Engineer: The target is a BrnT family toxin: MTKIAFDASKRLTTLVERGLDMADAAEVFEGDHLTVEDDRFEYGESRYITVGFLAGWMVVLVWTPRGEACRIISMRKANDREQKAYAPRFR

The starting nanobody, numbered sequentially, is: EVQLVESGGGLVQPGRSLTLSCAASGFTFSDYDMGWYRQAPGKQRELVAAIIDGDAYYADSVKGRFTISRDNAKNSIYLQMNSLRPEDTALYYCAADDFVTGRWGYWGQGTQVTVSS

This is the structural model for those sequences.
């Protein structure tokens, strides 16, 4: 079971503004997903980008390892281009 | 077709300022992460500044001197370079990515910045 961590204030704003609950991120990791490391900047920590599904929505997670947990930095719905590009990868 | 065109480079004296622009076309600009890289002769290309998920990031060597900004209405990003030093001399590239690849997918041709007496 994937342990999930997050900033509580960020969880609330993400839920209100985007209809997504960071606390449910384990569902994304338990289903079909694709993960890449984010090499675009030296963040001072490893950052990963995961595309997967939450409650039927294709979502994009940004996260970093924290011991046994995945700390969710951001979560959003995939945009139309991402959905079209990545949907075939999951079949 | 995605295109990135840099402009604003030139020869400037140390301590002066310069603003670079990158005009983007061929995609929905607001969906893209964007950044500035530079490459001095004989050196590897290095990140200067980026806007990723709406947050600005800077290389340590330029923090406090350079500012990245974006104007979605003009499909452009900018790099304000203050307090220029000879070691800032390089070919400056615009980069973009609209997919969750963890890599920059598109690059411009570059604009030369030379800081010299």
């Amino acid at each position: 079971m994937t342990k999930i961590a997050f900033d509580a204030s960020k969880r609330l704003t993400t839920l209100v503004e985007r209809g997504l609950d960071m606390a449910d991120a384990a569902e994304v990791f338990e289903g079909d997903h694709l993960t890449v490391e984010d090499d675009r900047f030296e963040y001072g920590e490893s950052r990963y980008i995961t595309v997967g599904f939450l409650a039927g929505w294709m979502v994009v997670l940004v996260w970093t390892p924290r011991g046994e947990a995945c700390r969710i930095i951001s979560m959003r719905k995939a945009n139309d281009r991402e959905q079209k590009a990545y949907a075939p990868r999951f079949r | 077709e995605v295109q990135l065109v840099e402009s604003g480079g030139g020869l400037v004296q140390p301590g002066r300022s310069l603003t670079l622009s990158c005009a983007a076309s061929g995609f929905t600009f607001s969906d893209y992460d964007m950044g500035w890289y530079r490459q001095a002769p004989g050196k590897q290309r290095e990140l200067v500044a980026a806007i990723i998920d709406g947050d600005a990031y800077y290389a340590d060597s330029v923090k406090g001197r350079f500012t990245i900004s974006r104007d979605n209405a003009k499909n452009s990003i900018y790099l304000q370079m203050n307090s220029l030093r000879p070691e800032d001399t390089a070919l400056y590239y615009c980069a973009a990515d609209d997919f969750v690849t963890g890599r920059w997918g598109y690059w411009g041709q570059g604009t030369q910045v030379t800081v010299s007496s």

Analyst: All structures and outcomes here are computed predictions, not measurements.

Engineer: The binder's Y57, in CDR2, rests against target F41 and Y43 and hydrogen-bonds to R47. What does Y57H do?

Analyst: It is predicted to be neutral, so the starting design remains the reference. Histidine loses the hydrogen bond but keeps both aromatic contacts, which may suffice.

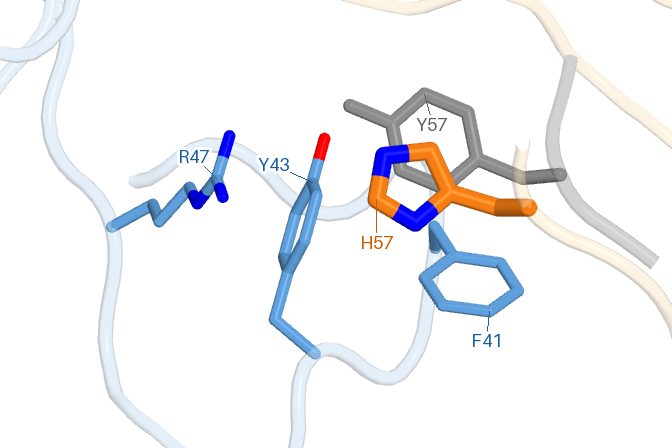
Y57H near target F41, Y43 and R47, with the old side chain gray, the new orange and target residues blue. Each close-up shows one of several predicted models, with close polar atoms joined by dashes; some don't hold up in repeat predictions, and the text doesn't count them.

Engineer: R103, in CDR3, only grazes target R40. What about R103Y?

Analyst: Predicted binding is essentially unchanged, and arginine stays. Tyrosine just brushes target D39. Neighboring binder residues gain packing while two hydrogen bonds disappear, possibly an even trade.

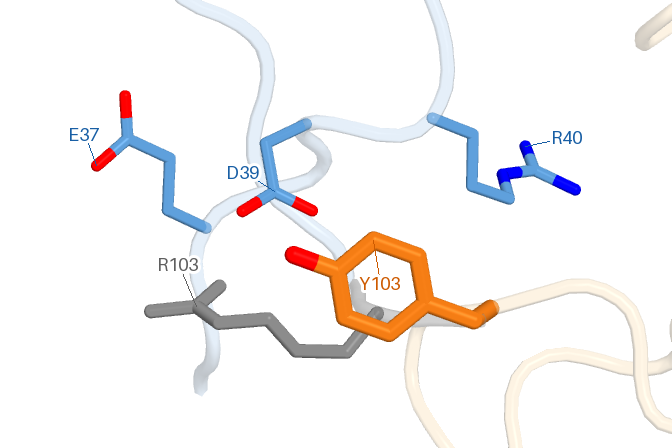
R103Y beside target E37, D39 and R40.

Engineer: And Y58L, where the CDR2 tyrosine hardly reaches target F41?

Analyst: It comes out ahead in the prediction and becomes the reference. Leucine is equally peripheral, and although binder V100 gains contact with target E82, the contacts offer no clear explanation.

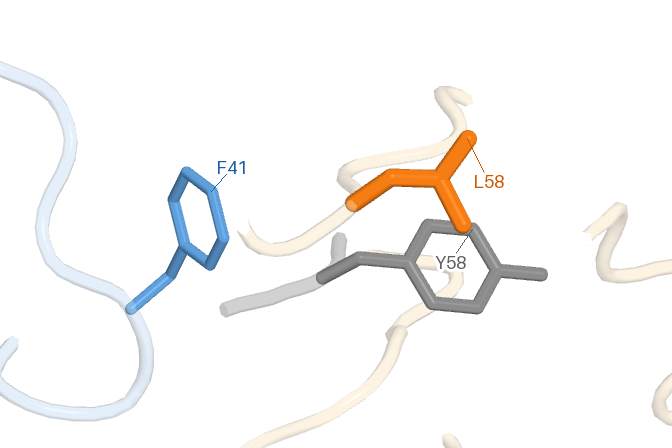
Y58L beside target F41.

Engineer: Y57 now lies against target F41, Y43 and R47, and binder G102 shares a backbone hydrogen bond with target D39. How does Y57N with G102L fare?

Analyst: The pair is predicted to weaken binding and is dropped. No reliable pose emerges, and this variant cannot apportion blame.

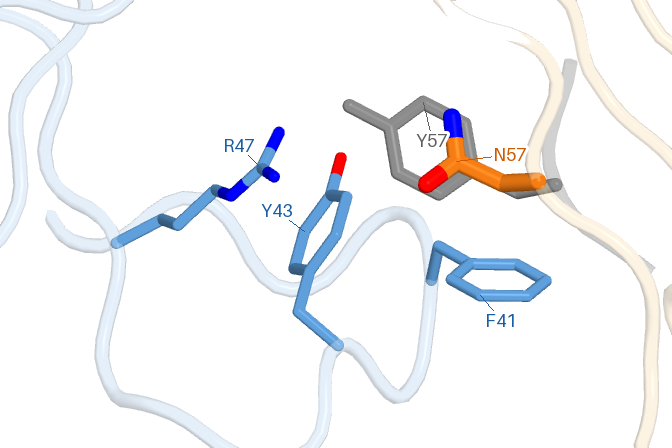
Y57N with target F41, Y43 and R47.

Engineer: D33, in CDR1, forms a salt bridge with target R40. What happens with D33H?

Analyst: It is predicted to impair binding severely and is discarded. The pose is uncertain, but a mostly uncharged histidine probably cannot replace a carboxylate beside arginine.

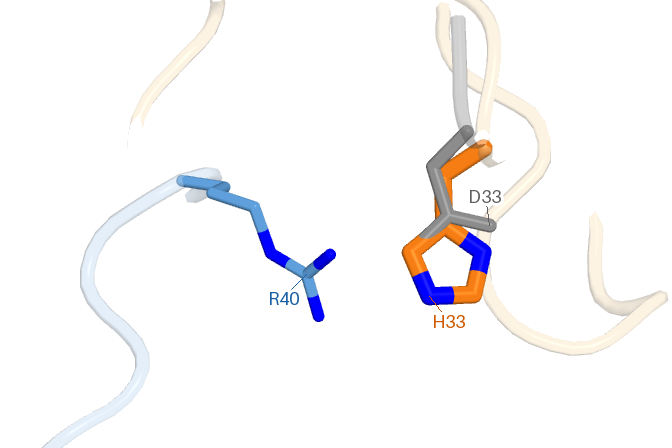
D33H beside target R40.

Engineer: What about Y57N alone, replacing the ring against target F41, Y43 and R47?

Analyst: It comes out behind in the prediction, so tyrosine stays. Lost aromatic packing could matter in this background, though there is no dependable pose to inspect.

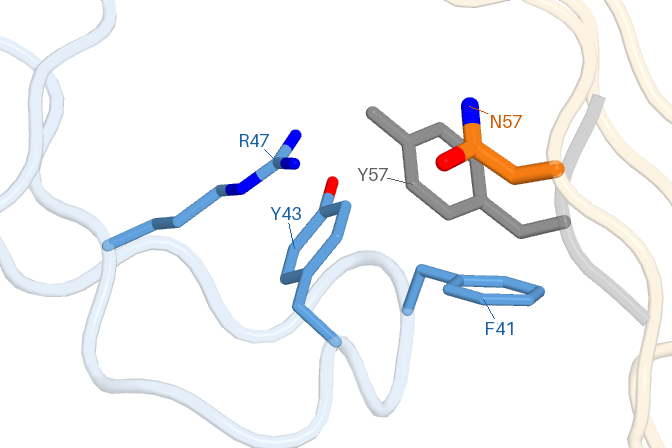
Y57N near target F41, Y43 and R47.

Engineer: Suppose Y57N joins F99V and R103K. In CDR3, F99 contacts target I49, while R103 skims target D39 and R40.

Analyst: That is predicted to be strongly deleterious, and the reference stands. Without a trustworthy pose, the cause remains unclear.

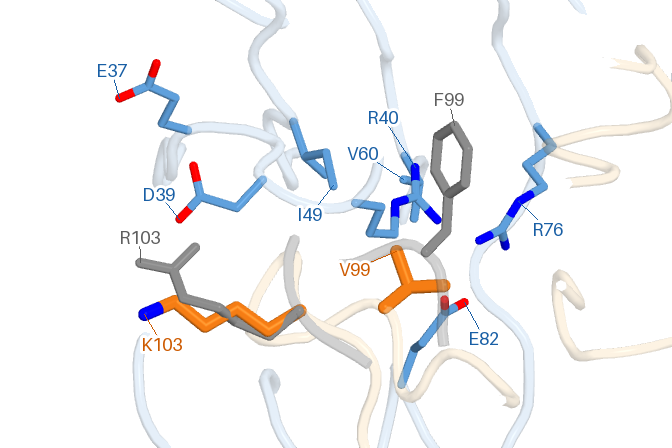
F99V and R103K among target D39, R40, I49, R76 and E82.

Engineer: And Y57N with A50M and F99S? A50, in CDR2, has no steady partner, while F99 leans on target I49.

Analyst: This variant is predicted to improve binding and becomes the reference. The pose shifts: M50 meets target R40 and F41, N57 retains target F41 and Y43, and S99 hydrogen-bonds to target R76 and E82. New packing and polar bonds may offset the lost rings, but no single mutation earns the credit.

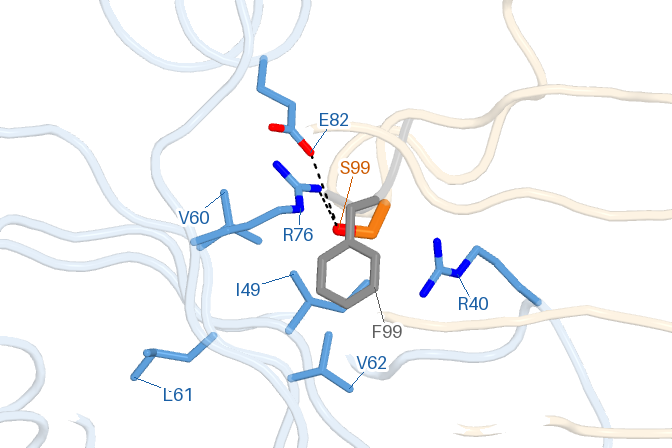
F99S among target I49, V60, R76 and E82.

Engineer: G105, in CDR3, makes only glancing contact with target R81. What does G105D do?

Analyst: It is predicted to strengthen binding and is carried forward. Aspartate forms a salt bridge with target R81, which likely outweighs the packing lost by binder Y32 and Y106.

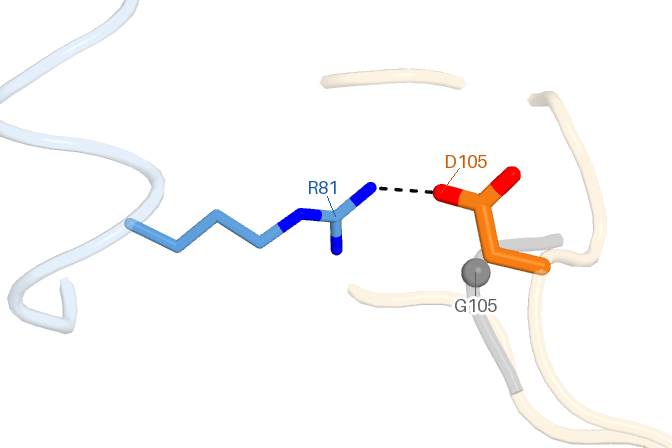
G105D beside target R81.

Engineer: L58 brushes target F41, and D105 pairs with target R81. What if L58Y and D105G revert both?

Analyst: The variant falls far behind in the prediction and is dropped. Y58 remains marginal and the salt bridge vanishes. Both reversions may contribute, since each undoes an earlier gain.

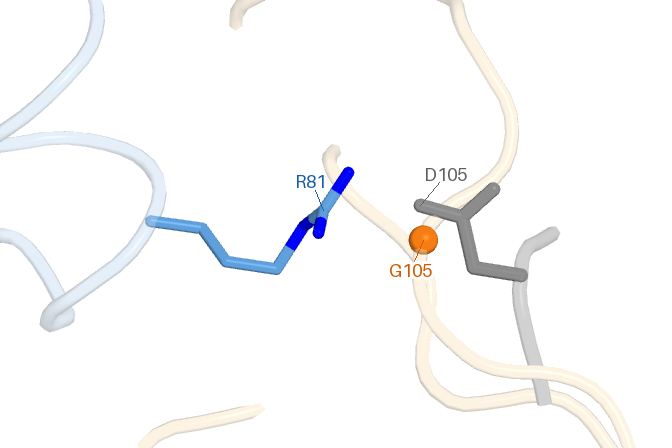
D105G beside target R81.

Engineer: How about V100H with R103Q? V100, in CDR3, nestles against target V60, E82 and Y86, and R103 sits near the like-charged target R81.

Analyst: They are predicted to impair binding, so neither is kept. Q103 removes the repulsion but finds no partner. H100 touches target I49 and V60, losing E82 and Y86. A polar ring may suit this largely hydrophobic patch poorly, though its effect is not isolated.

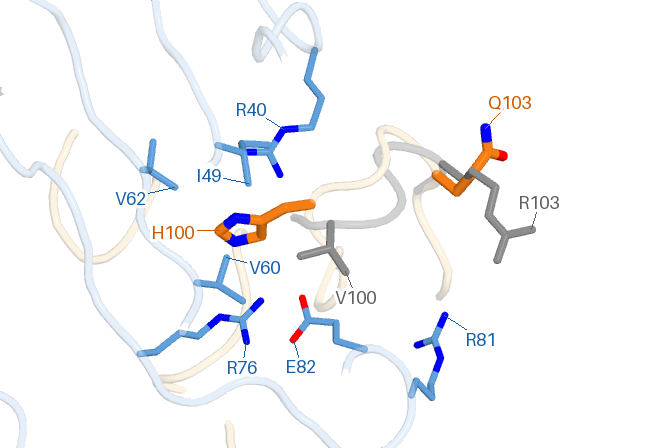
V100H and R103Q near target I49, V60, R81 and E82.

Engineer: G102 now just grazes target R40. What does G102L do alone?

Analyst: It is predicted to weaken binding greatly, and glycine stays. Leucine reaches target R40 and I49, but binder D31 loses its backbone hydrogen bond to target R76, and binder I52 and V100 lose target V62 and V60, respectively. The bulk may unsettle the surrounding fit.

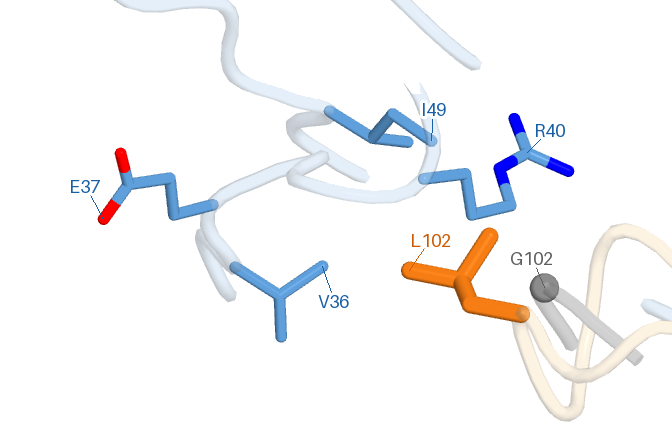
G102L among target V36, E37, R40 and I49.

Engineer: What about M50A, N57Y and L58Y together? M50 covers target R40, F41 and Y43, N57 touches both those rings, and L58 skims target F41.

Analyst: Predicted binding drops sharply, so the reference holds. Y57 regains its hydrogen bond to target R47, but A50 has no steady contact. Losing methionine's packing plausibly contributes.

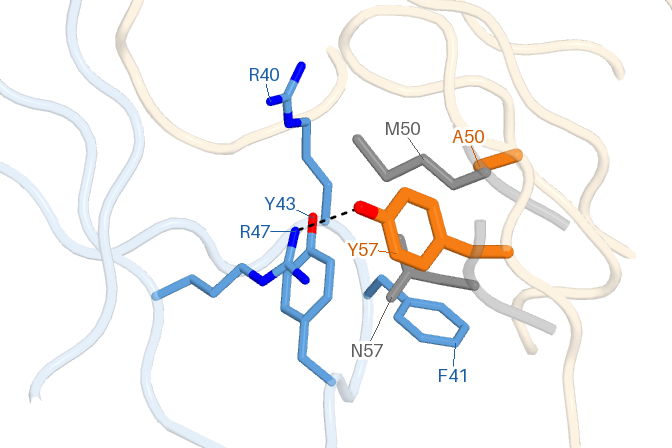
N57Y and M50A with target R40, F41, Y43 and R47.

Engineer: And L58F with V100W? L58 is at the edge of target F41, and V100 contacts target V60, E82 and Y86.

Analyst: The pair comes out behind in the prediction and is set aside. F58 stays peripheral. W100 adds target I49 and V51, yet binder D31 and I52 again lose target R76 and V62. Extra local packing may cost fit elsewhere.

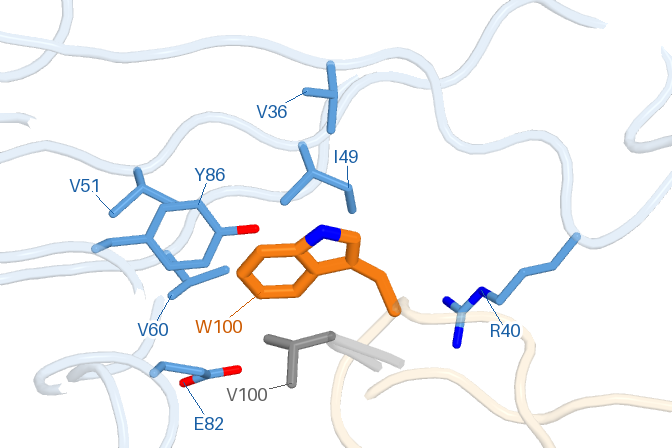
V100W near target I49, V51, V60, E82 and Y86, with the old binder laid onto the new pose.

Engineer: N57 sits against target F41 and Y43. What does N57Y do by itself?

Analyst: It is predicted to be highly deleterious, so asparagine stays. No reliable pose results. The earlier preference for tyrosine has reversed, perhaps because M50 and the shifted pose leave less room for a ring.

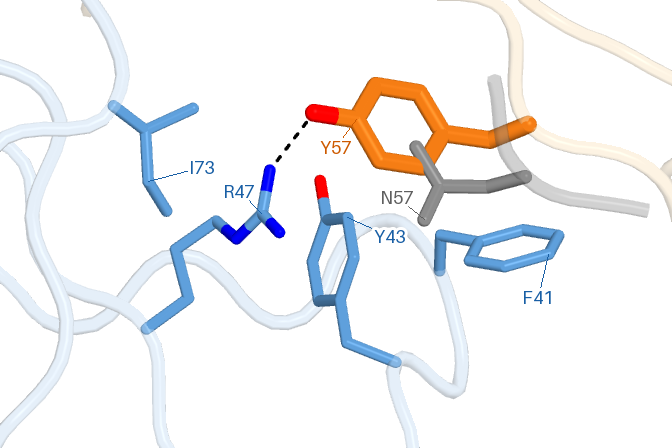
N57Y near target F41, Y43, R47 and I73.

Engineer: Then N57F with D105Q, changing that same contact and the salt-bridge partner of target R81?

Analyst: This lands far behind in the prediction and is not kept. F57 touches both target rings, but the pose shifts, and binder L47 and I52 lose their hold on them. Q105 has no steady partner. Crowding and lost charge pairing could both matter.

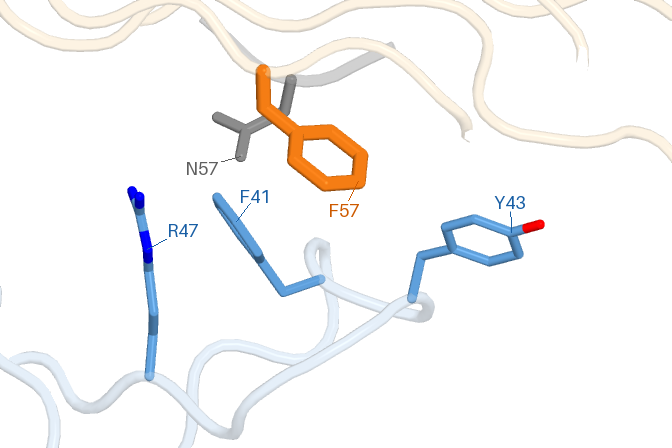
N57F with target F41, Y43 and R47.

Engineer: What about L58Y, S99D and G102L? All three old residues touch the target lightly: L58 at F41, S99 around R76 and E82, and G102 at R40.

Analyst: They are predicted to impair binding greatly and are dropped. Y58 remains marginal, and L102 meets target R40 and I49. D99 forms a salt bridge with target R76 but also approaches the negative E82, a possible penalty that this variant cannot isolate.

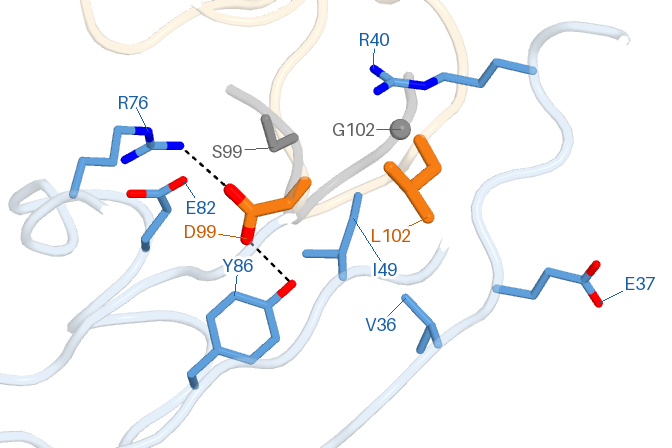
S99D and G102L among target R40, I49, R76, E82 and Y86.

Engineer: And G102L with R103K? G102 brushes target R40, while R103 lies near target R81.

Analyst: The pair is predicted to strengthen binding greatly and becomes the reference. L102 contacts target R40 and I49, while K103 has no steady contact and avoids target R81. Binder D98 and S99 gain hydrogen bonds to target N79 and E82. Since G102L alone does badly on the same reference, lysine makes the difference here, perhaps by easing repulsion so the loop accommodates leucine. Its effect alone is unknown.

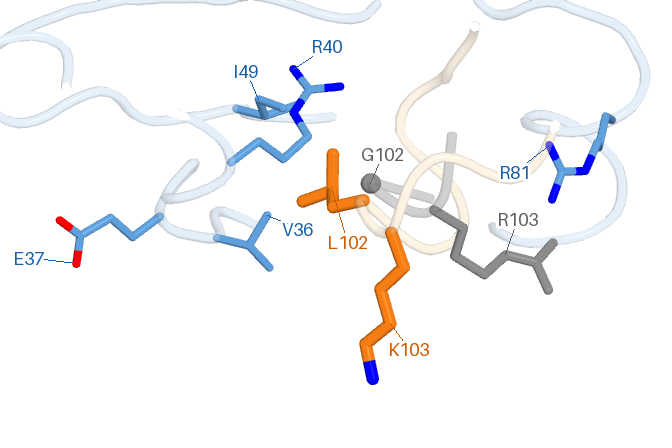
G102L and R103K near target R40, I49 and R81.

Engineer: Which design is best overall?

Analyst: The one carrying A50M, Y57N, Y58L, F99S, G102L, R103K and G105D, predicted to bind far better than the start: EVQLVESGGGLVQPGRSLTLSCAASGFTFSDYDMGWYRQAPGKQRELVAMIIDGDANLADSVKGRFTISRDNAKNSIYLQMNSLRPEDTALYYCAADDSVTLKWDYWGQGTQVTVSS

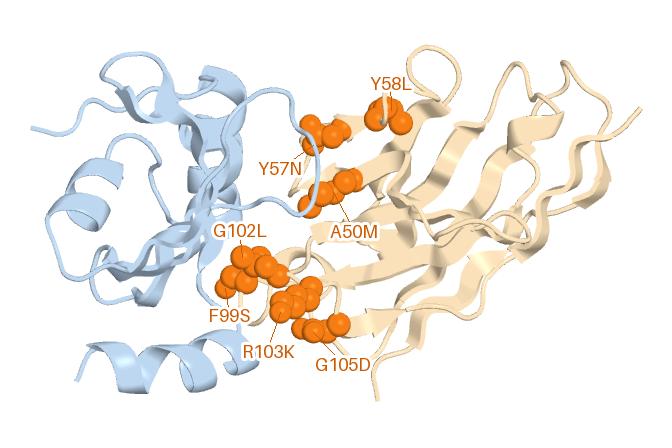
The final complex, with the target pale blue, the binder pale orange and side chains differing from the start as orange spheres.

Engineer: What does this target want from a binder?

Analyst: The predictions favor carboxylates facing its arginines, notably binder D33 at target R40 and binder D105 at target R81. They favor flexible, hydrophobic M50 and compact N57 against target F41 and Y43, combined with a small hydrogen-bonding serine at binder position 99. Modest aliphatic side chains suit binder positions 58 and 100, and L102 is favored only alongside K103.

They argue against removing those salt bridges or placing an aromatic ring at 57 once M50 and S99 are present. Large rings at 100 and a negative charge at 99 also look unfavorable, though that evidence comes only from combined mutations.